Engineer: The target is a DUF1687 domain-containing protein from Onygenales: MFRFHKTLDIITLFHKPSLASSTKALNVLQKASTAIKERSTTSSSGAPLRGSDFELNVTEEPPTADQLSLIMDYMTSSPLASGGIGVGKPGDLVSGATDRPDAIKKLKENADSFIRPVVVDWNNGKAVVATSESAILKLLSEET

The starting antibody Fv, numbered sequentially along each chain, is: VH: QVQLQESGPGLVKPSETLSLTCTVSGFIVSSYDLHWVRQAPGKGLEWLGVIRKSGSTTYNTPFTSRLTISVDTSKNQFSLKLSSVTAADTAVYYCARTFSLPMSHWGQGTLVTVSS VL: EIVLTQSPDFQSVTPKEKVTITCRASQSIEVKLHWYQQKPDQSPKLLIKHGWLPESGIPSRFSGSGSGTDFTLTINSLEAEDAATYYCQQNYSTPDTFGQGTKLEIK

The two are predicted to dock like this:
């Protein structure tokens, strides 16, 4: 553990390695992380991603019930919600869910009901179902 | 950079109306939920109320009859009016914003003293 | 309204020690519990969101845990600059409420 580290923004990918879309999401996030780190000391190509580094957390575990609740909050409140097509409804996150309590119930009953990939920027309150590179890049962009 | 700054009279007479303005930069007031919080000298923090992006307001129960929070989108400001003040309303008043997250951006605070 | 009760009210602490502050909610607030640091004559500064999530840029020695009714703020190796008052806050249900505060002083 580095005793002088400041906390970075944390971005989580809820990953499913068997899905091509999830593996593509991982690749996009890894490339973006590398590009941002390299840009911090040299010129940017002009692409407006993020002003600072982030920590990428890749997990194959489903979210906890509390994390799922936050993800649903982020999708309904985020300025990116309209940019993530099909995002913001409980059924977009948990198979067959009709509302928030139902999504939490179904997740507890069967962890495989969680629909991956999902990318969450916890520090900025953004979440998307990461079905495309453009959705991920939009999430990574600073708000205007 | 996001900044909030409270302004208004530092001294208000009992029974009069306390009026404060929060001037902001780095964001547009109509895009955020806007809060007022106060802290009496030597005491803890007390939430007063919020005006939401939608324009709806919610006030803490003791203040529902005396408190008005409003937004001026043309000046990019929001305000607090607290009527019928007493010495118990002496406090540092803070403005803050939220969106999908808790209050991460606060003003510096302004002390308002209620005294004759 | 939801009452938040912090413990302890006050603690005098030796530098480099581990400090634990608790916050108990009168009903479940899920993870809608947030921690603030306030130094004299300053605005509150957000440290931990949602019970566990550090705000960007805070020292890594600060961490949070808990869900439901019982929450903990931990400072793993206290530094002199951490002398301040710490507040928990919930935004699960209006009105938003704060704990009564925990004042930390350095021995």
């Amino acid at each position: 553990m580095f005793r002088f580290h400041k906390t970075l923004d944390i971005i989580t990918l809820f990953h499913k390695p068997s899905l091509a879309s999830s593996t593509k999401a991982l690749n996009v996030l890894q490339k973006a992380s590398t590009a941002i780190k390299e840009r911090s000391t040299t010129s940017s190509s002009g692409a407006p991603l993020r002003g600072s580094d982030f920590e990428l957390n890749v997990t194959e575990e489903p979210p906890t019930a509390d994390q799922l609740s936050l993800i649903m909050d982020y999708m309904t409140s985020s300025p990116l919600a309209s940019g993530g097509i099909g995002v913001g409804k409980p059924g977009d996150l948990v198979s067959g869910a009709t509302d928030r309590p139902d999504a939490i119930k179904k997740l507890k009953e069967n962890a495989d009901s969680f629909i991956r990939p999902v990318v969450v920027d916890w520090n900025n309150g953004k979440a998307v179902v990461a079905t495309s590179e453009s959705a991920i890049l939009k999430l990574l962009s600073e708000e205007t | 950079q996001v900044q909030l700054q409270e302004s208004g009279p530092g001294l208000v007479k009992p029974s009069e109306t306390l009026s404060l303005t929060c001037t902001v930069s780095g964001f547009i007031v109509s895009s955020y939920d806007l809060h007022w919080v106060r802290q009496a000298p030597g005491k803890g923090l007390e939430w007063l109320g919020v005006i939401r992006k939608s324009g709806s307001t919610t006030y803490n129960t003791p203040f529902t009859s005396r408190l008005t929070i409003s937004v001026d989108t043309s000046k990019n400001q929001f305000s607090l009016k607290l009527s019928s003040v007493t010495a118990a309303d002496t406090a540092v008043y803070y403005c803050a914003r939220t969106f999908s997250l808790p209050m991460s951006h606060w003003g510096q605070g302004t002390l308002v003293t209620v005294s004759s | 309204e939801i009452v938040l009760t912090q413990s302890p009210d006050f603690q005098s602490v030796t530098p480099k020690e581990k400090v634990t502050i608790t916050c108990r909610a009168s009903q479940s607030i899920e993870v809608k519990l947030h921690w603030y640091q306030q130094k004299p004559d300053q605005s509150p500064k957000l440290l931990i969101k949602h019970g566990w999530l550090p705000e960007s840029g805070i020292p890594s020695r600060f961490s949070g845990s808990g869900s439901g009714t019982d929450f903990t703020l931990t400072i793993n190796s206290l530094e002199a600059e951490d002398a301040a008052t710490y507040y928990c806050q919930q935004n699960y249900s209006t009105p938003d409420t704060f704990g009564q505060g925990t004042k930390l002083e350095i021995k």

Analyst: All structures and binding outcomes here are computed predictions, not measurements.

Engineer: Would L to W at VL position 53 hurt the binder's grip?

Analyst: Yes, it weakens predicted binding. L53, in CDR-L2, rests against target W122 and N123, whereas the tryptophan design has no reliable pose. The double ring may be too large there.

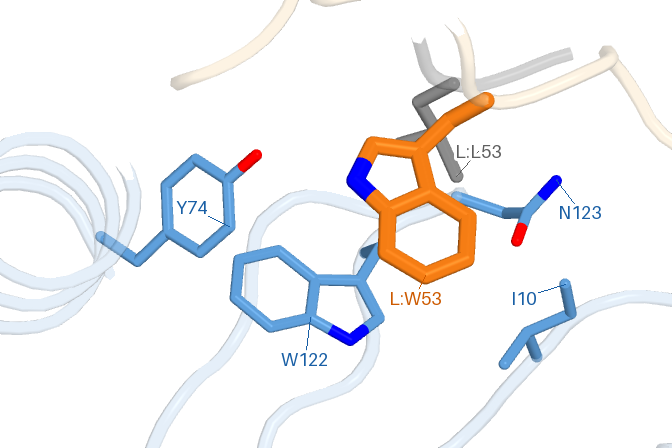
L to W at VL position 53 near target W122 and N123, with the old side chain gray, the new one orange and target residues blue. Each close-up shows one of several predicted models, with close polar atoms joined by dashes; the text goes by what most predictions agree on, which may be fewer bonds.

Engineer: Does S to F at VL position 56 make this a weaker binder?

Analyst: Yes, weaker in the prediction. S56, also in CDR-L2, hydrogen-bonds to target D9. Phenylalanine cannot replace that hydroxyl, which may be why the binder's placement becomes uncertain. The starting design remains the incumbent.

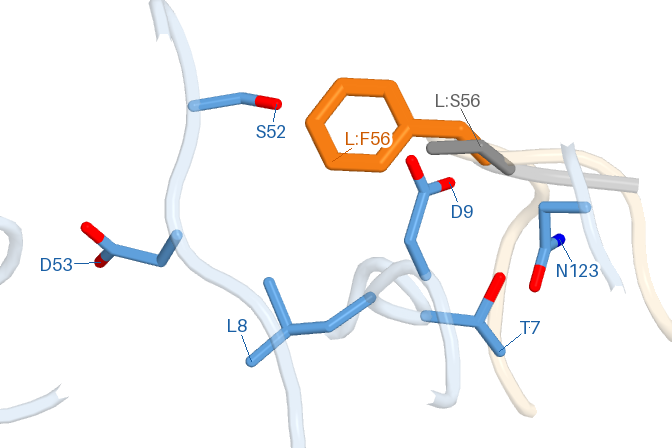
S to F at VL position 56, near target T7, L8 and D9.

Engineer: With S to A at VH position 100 and Y to Q at VL position 92, does it bind more tightly or more loosely?

Analyst: More tightly, as modelled, so both mutations carry forward. S100, in CDR-H3, contacts target S77 and hydrogen-bonds to the G125 backbone; alanine only grazes these and Y74. VL position 92, in CDR-L3, has no stable contact either way, and VL W52 loses its packing against target W122. The contacts don't explain the gain, and neither mutation can be credited alone.

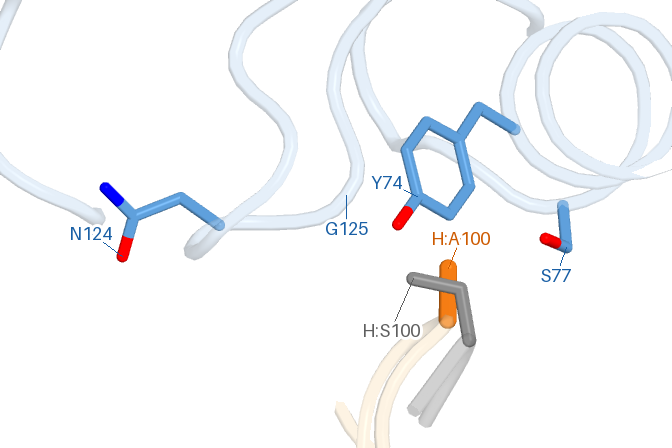
S to A at VH position 100, near target Y74, S77 and G125.

Engineer: What's the verdict on P to V at VH position 102?

Analyst: Favourable: predicted binding improves, making this the incumbent. Neither residue steadily touches the target, but removing proline may let CDR-H3 settle differently. VH F99 and A100 gain contact with target N124, and VL E30 with target D66. Meanwhile VH F99 leaves target S78, and VH L101 leaves target N124 and G125.

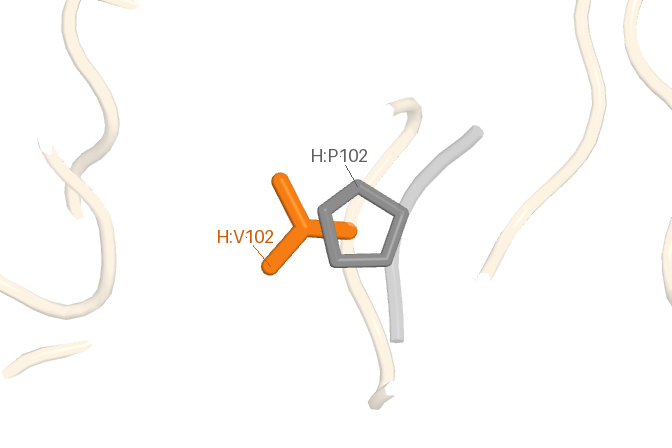
P to V at VH position 102, with no target residue close enough to draw.

Engineer: With A to Q at VH position 100 and K to Y at VL position 32, does it still hold on as well?

Analyst: No, it is predicted to hold far less well, with no dependable pose. VH A100 sits against target N124, while VL K32, in CDR-L1, forms a salt bridge with target D73 despite lying near target R100. Crowding from glutamine, loss of the charge pair, or both could be responsible.

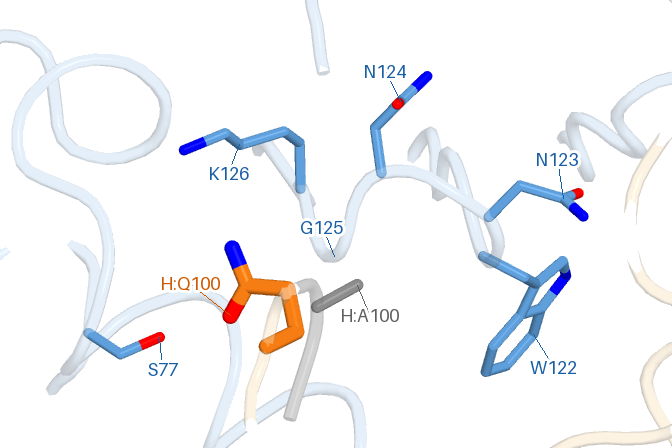
A to Q at VH position 100, near target S77, N124 and G125.

Engineer: Would E to A at VL position 55 hurt the grip?

Analyst: No, predicted binding holds steady. This CDR-L2 residue hydrogen-bonds to target T7 through its backbone, which alanine also does. VL G57 loses its hydrogen bonds to T7 at no evident cost. The incumbent keeps E55.

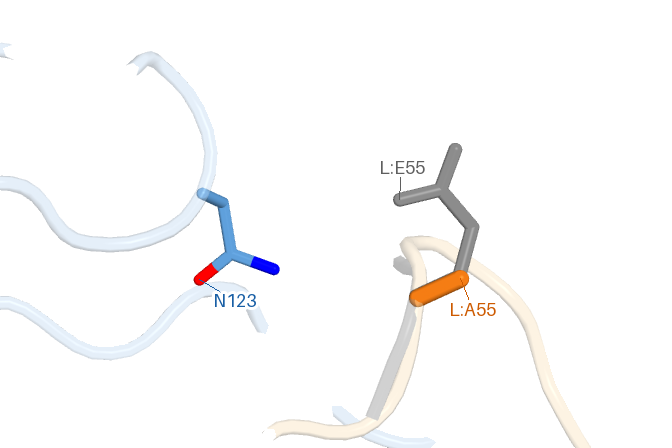
E to A at VL position 55, near target N123.

Engineer: Does L to N at VH position 101 make it a weaker binder?

Analyst: Yes, much weaker by prediction. L101, in CDR-H3, lies against D73 and Y74 on a target helix, and asparagine yields no convincing complex. It is similar in size but polar, so leucine's hydrophobic surface probably matters.

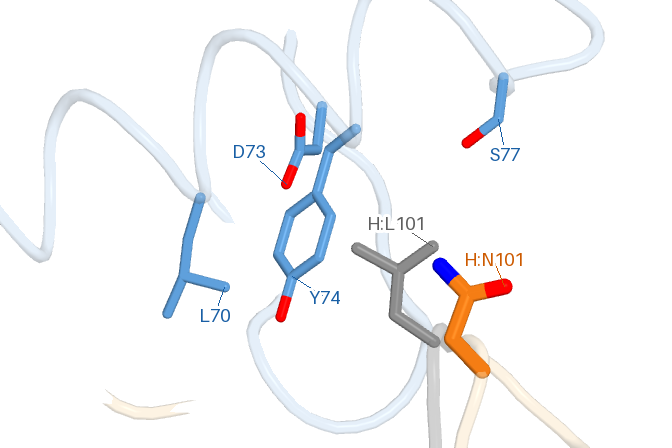
L to N at VH position 101, near target D73 and Y74.

Engineer: Does the design with L to D at VL position 53 bind more tightly or more loosely than the incumbent?

Analyst: Far more loosely, the predictions say. Leucine now nestles among target I10, W122 and N123, while aspartate leaves the pose unresolved. Burying a charge on that largely nonpolar patch is likely costly.

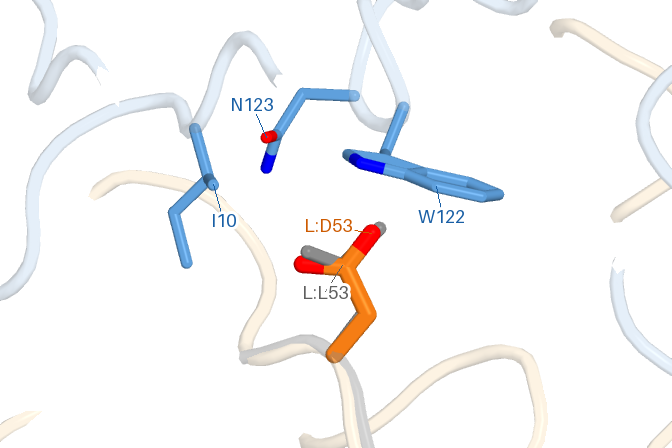
L to D at VL position 53, laid onto the earlier design's pose, near target I10, W122 and N123.

Engineer: What's the verdict on L to V at VH position 101 with W to L at VL position 52?

Analyst: Unfavourable, with far weaker predicted binding and no trustworthy pose. VH L101 covers target D73 and Y74, and VL W52, in CDR-L2, meets target W122 in the incumbent. Both replacements are hydrophobic but smaller and may not reach, though their effects can't be separated.

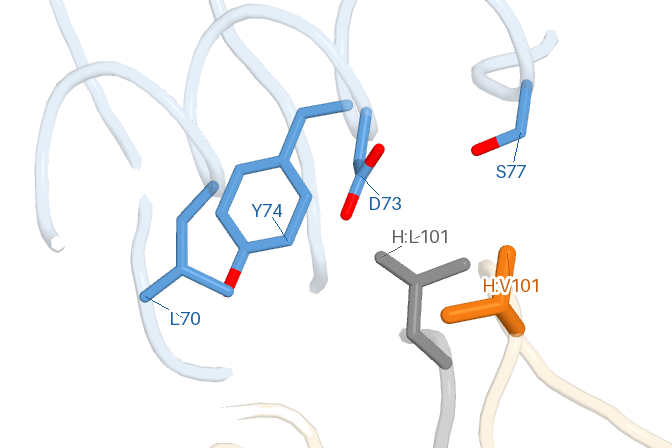
L to V at VH position 101, near target L70, D73 and Y74.

Engineer: With L to W at VH position 101, does it hold on as well as before?

Analyst: No, its modelled hold is much poorer. Tryptophan still meets target D73 and Y74 and adds S77, so the contacts alone don't explain the drop. Its bulk may fit the helix surface badly.

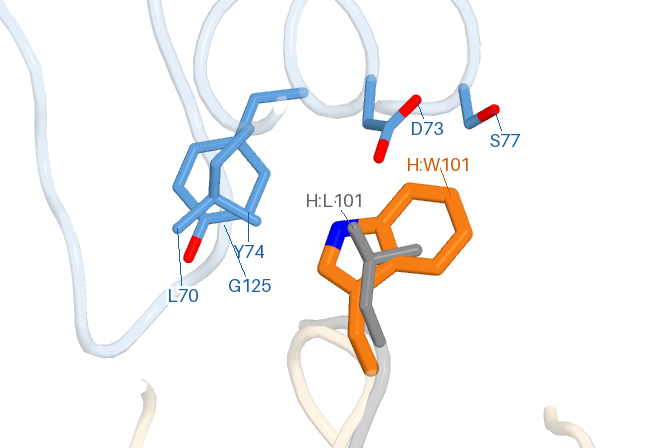
L to W at VH position 101, near target D73, Y74 and S77.

Engineer: Would L to F at VL position 53 hurt the grip?

Analyst: No, binding is expected to stay about level. Phenylalanine keeps target W122 but gives up I10 and N123. VL K49 gains packing against N123, while VL W52 loses W122 and VL G57 loses a hydrogen bond to target T7. A moderately sized hydrophobe seems sufficient. The incumbent keeps leucine.

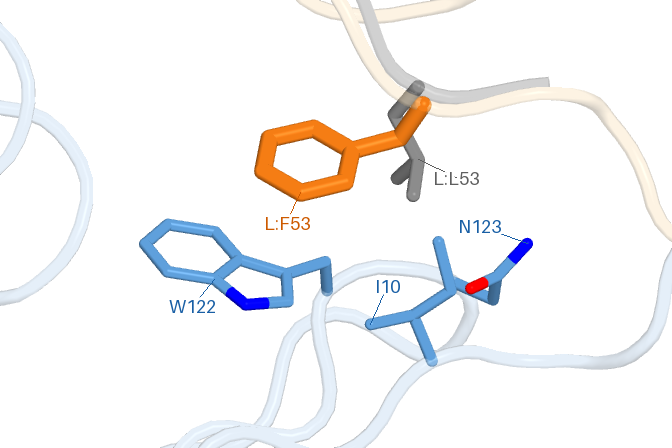
L to F at VL position 53, near target I10, W122 and N123.

Engineer: Does A to H at VH position 100 make it a weaker binder?

Analyst: Yes, predicted binding falls sharply. Alanine tucks against target N124, whereas histidine gives no well-defined pose, suggesting too little room for a ring.

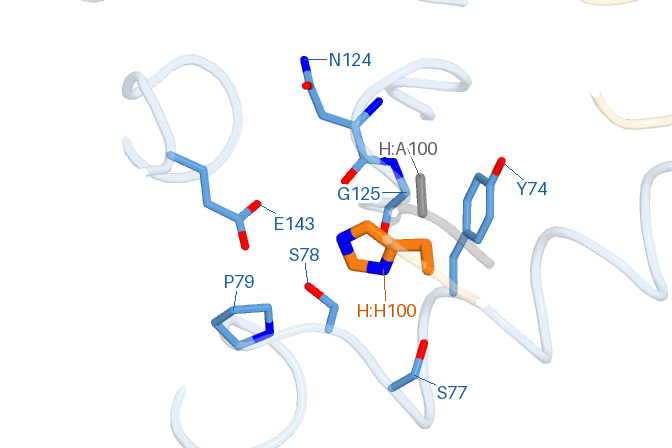
A to H at VH position 100, near target S77, N124 and G125.

Engineer: With L to Y at VH position 101, is binding tighter or looser?

Analyst: Much looser, as computed. Tyrosine retains the packing against target D73 and Y74 and adds hydrogen bonds to the D73 backbone and S77. Those contacts don't account for the loss; as with tryptophan, shape may matter more than added bonds.

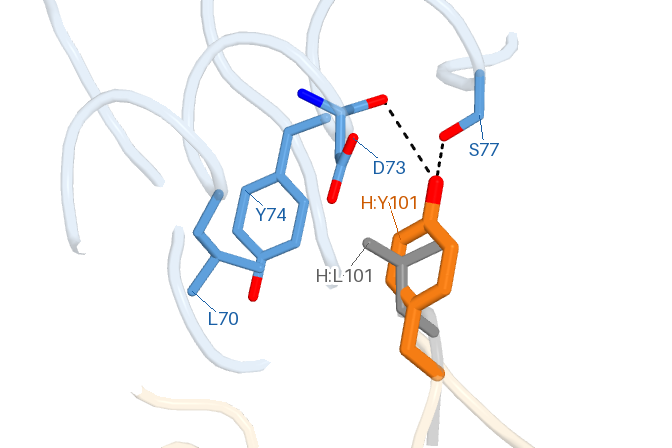
L to Y at VH position 101, near target D73, Y74 and S77.

Engineer: What's the verdict on S to A at VH position 104?

Analyst: Favourable: modelled binding improves, and this becomes the incumbent. Neither residue at this CDR-H3 position has a lasting target contact. VH Y32 gains a hydrogen bond to the target T144 backbone, while VL E30 lets go of target D66 and S69. The benefit is presumably indirect.

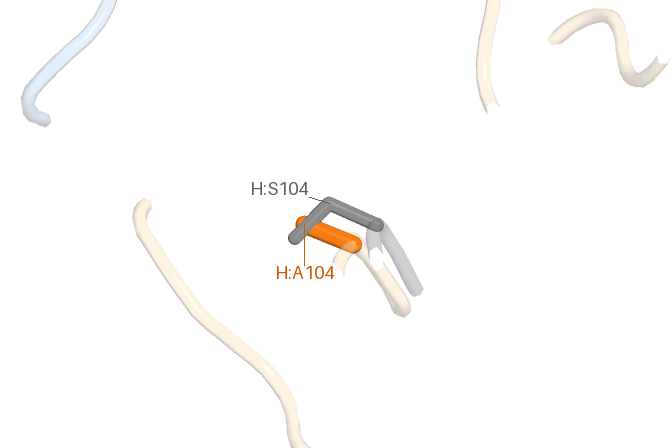
S to A at VH position 104, with no target residue close enough to draw.

Engineer: With A to K at VH position 100, does it still hold on as well?

Analyst: No, its predicted hold is far weaker. Lysine keeps the contact with target N124, hydrogen-bonds to its backbone, touches G125 and forms a salt bridge with E143. VH F99 also reaches target T144. These gains leave the result unexplained, though accommodating a long side chain may strain the loop.

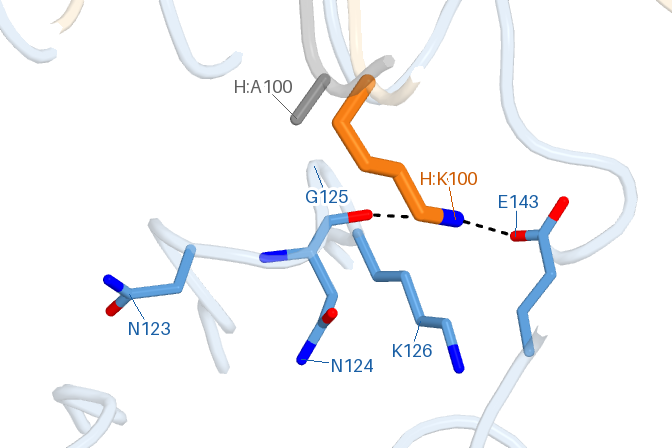
A to K at VH position 100, near target N124, G125 and E143.

Engineer: Would A to Y at VH position 100 with L to Q at VL position 53 hurt the grip?

Analyst: Yes, it greatly weakens predicted binding, and no clear pose emerges. Tyrosine adds bulk where VH A100 meets target N124, and glutamine adds polarity where VL L53 meets target W122 and N123. Either or both could be at fault.

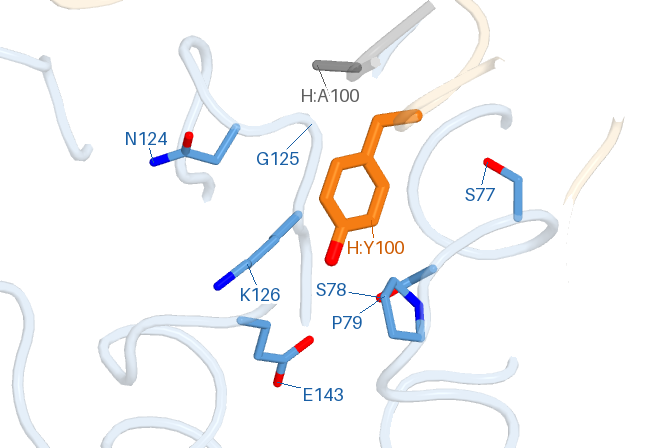
A to Y at VH position 100, near target S77, N124 and G125.

Engineer: Does V to A at VL position 31 make it a weaker binder?

Analyst: Not weaker; it is predicted to be stronger, and the mutation is kept. This CDR-L1 position touches target D66 with either side chain, and VH Y32 loses its bond to target T144. The contacts offer no clear reason, though a smaller hydrophobe may sit more easily beside the aspartate.

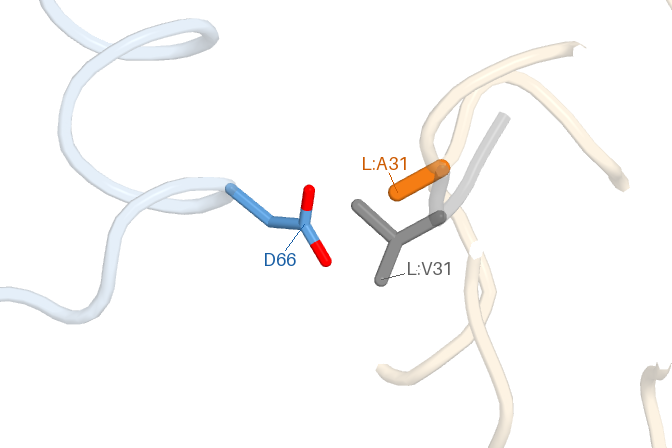
V to A at VL position 31, near target D66.

Engineer: Which design is best overall?

Analyst: This incumbent, predicted to bind far better than the start. In VH it carries S to A at position 100, P to V at position 102 and S to A at position 104. In VL it carries V to A at position 31 and Y to Q at position 92.

Its sequence is: VH: QVQLQESGPGLVKPSETLSLTCTVSGFIVSSYDLHWVRQAPGKGLEWLGVIRKSGSTTYNTPFTSRLTISVDTSKNQFSLKLSSVTAADTAVYYCARTFALVMAHWGQGTLVTVSS VL: EIVLTQSPDFQSVTPKEKVTITCRASQSIEAKLHWYQQKPDQSPKLLIKHGWLPESGIPSRFSGSGSGTDFTLTINSLEAEDAATYYCQQNQSTPDTFGQGTKLEIK

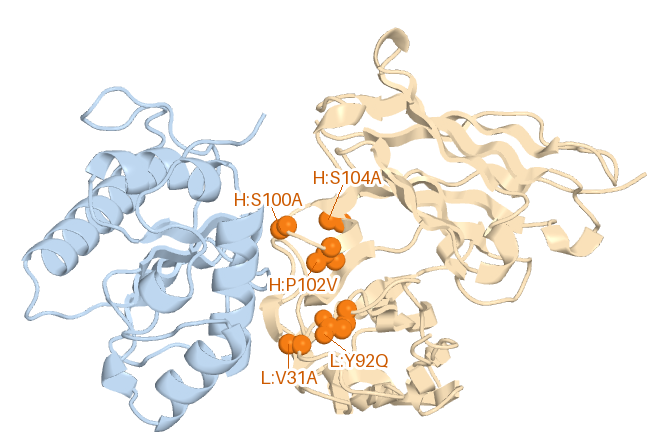
The final complex, with the target pale blue, the binder pale orange and side chains that differ from the start as orange spheres.

Engineer: What does this target want from a binder?

Analyst: Along the target helix spanning D66 to Y74, the predictions favour leucine at VH 101 and a small alanine at VL 31. The modelled interface there also has VL K32 pairing with target D73 and VL H50 hydrogen-bonding to target Y74.

Around target W122 to N124, they favour alanine at VH 100 and leucine or phenylalanine at VL 53, alongside VL W52. The target loop from H5 to D9 is held mostly by backbone hydrogen bonds from VL E55, G57, I58 and S60, plus the bond from VL S56 to target D9. Away from direct contact, valine at VH 102 and alanine at VH 104 are preferred.

The predictions argue against large side chains at VH 100, asparagine or big aromatics at VH 101, aspartate or tryptophan at VL 53, and phenylalanine at VL 56. In CDR-H3 especially, they favour side chains of fitting size over larger ones that add contacts.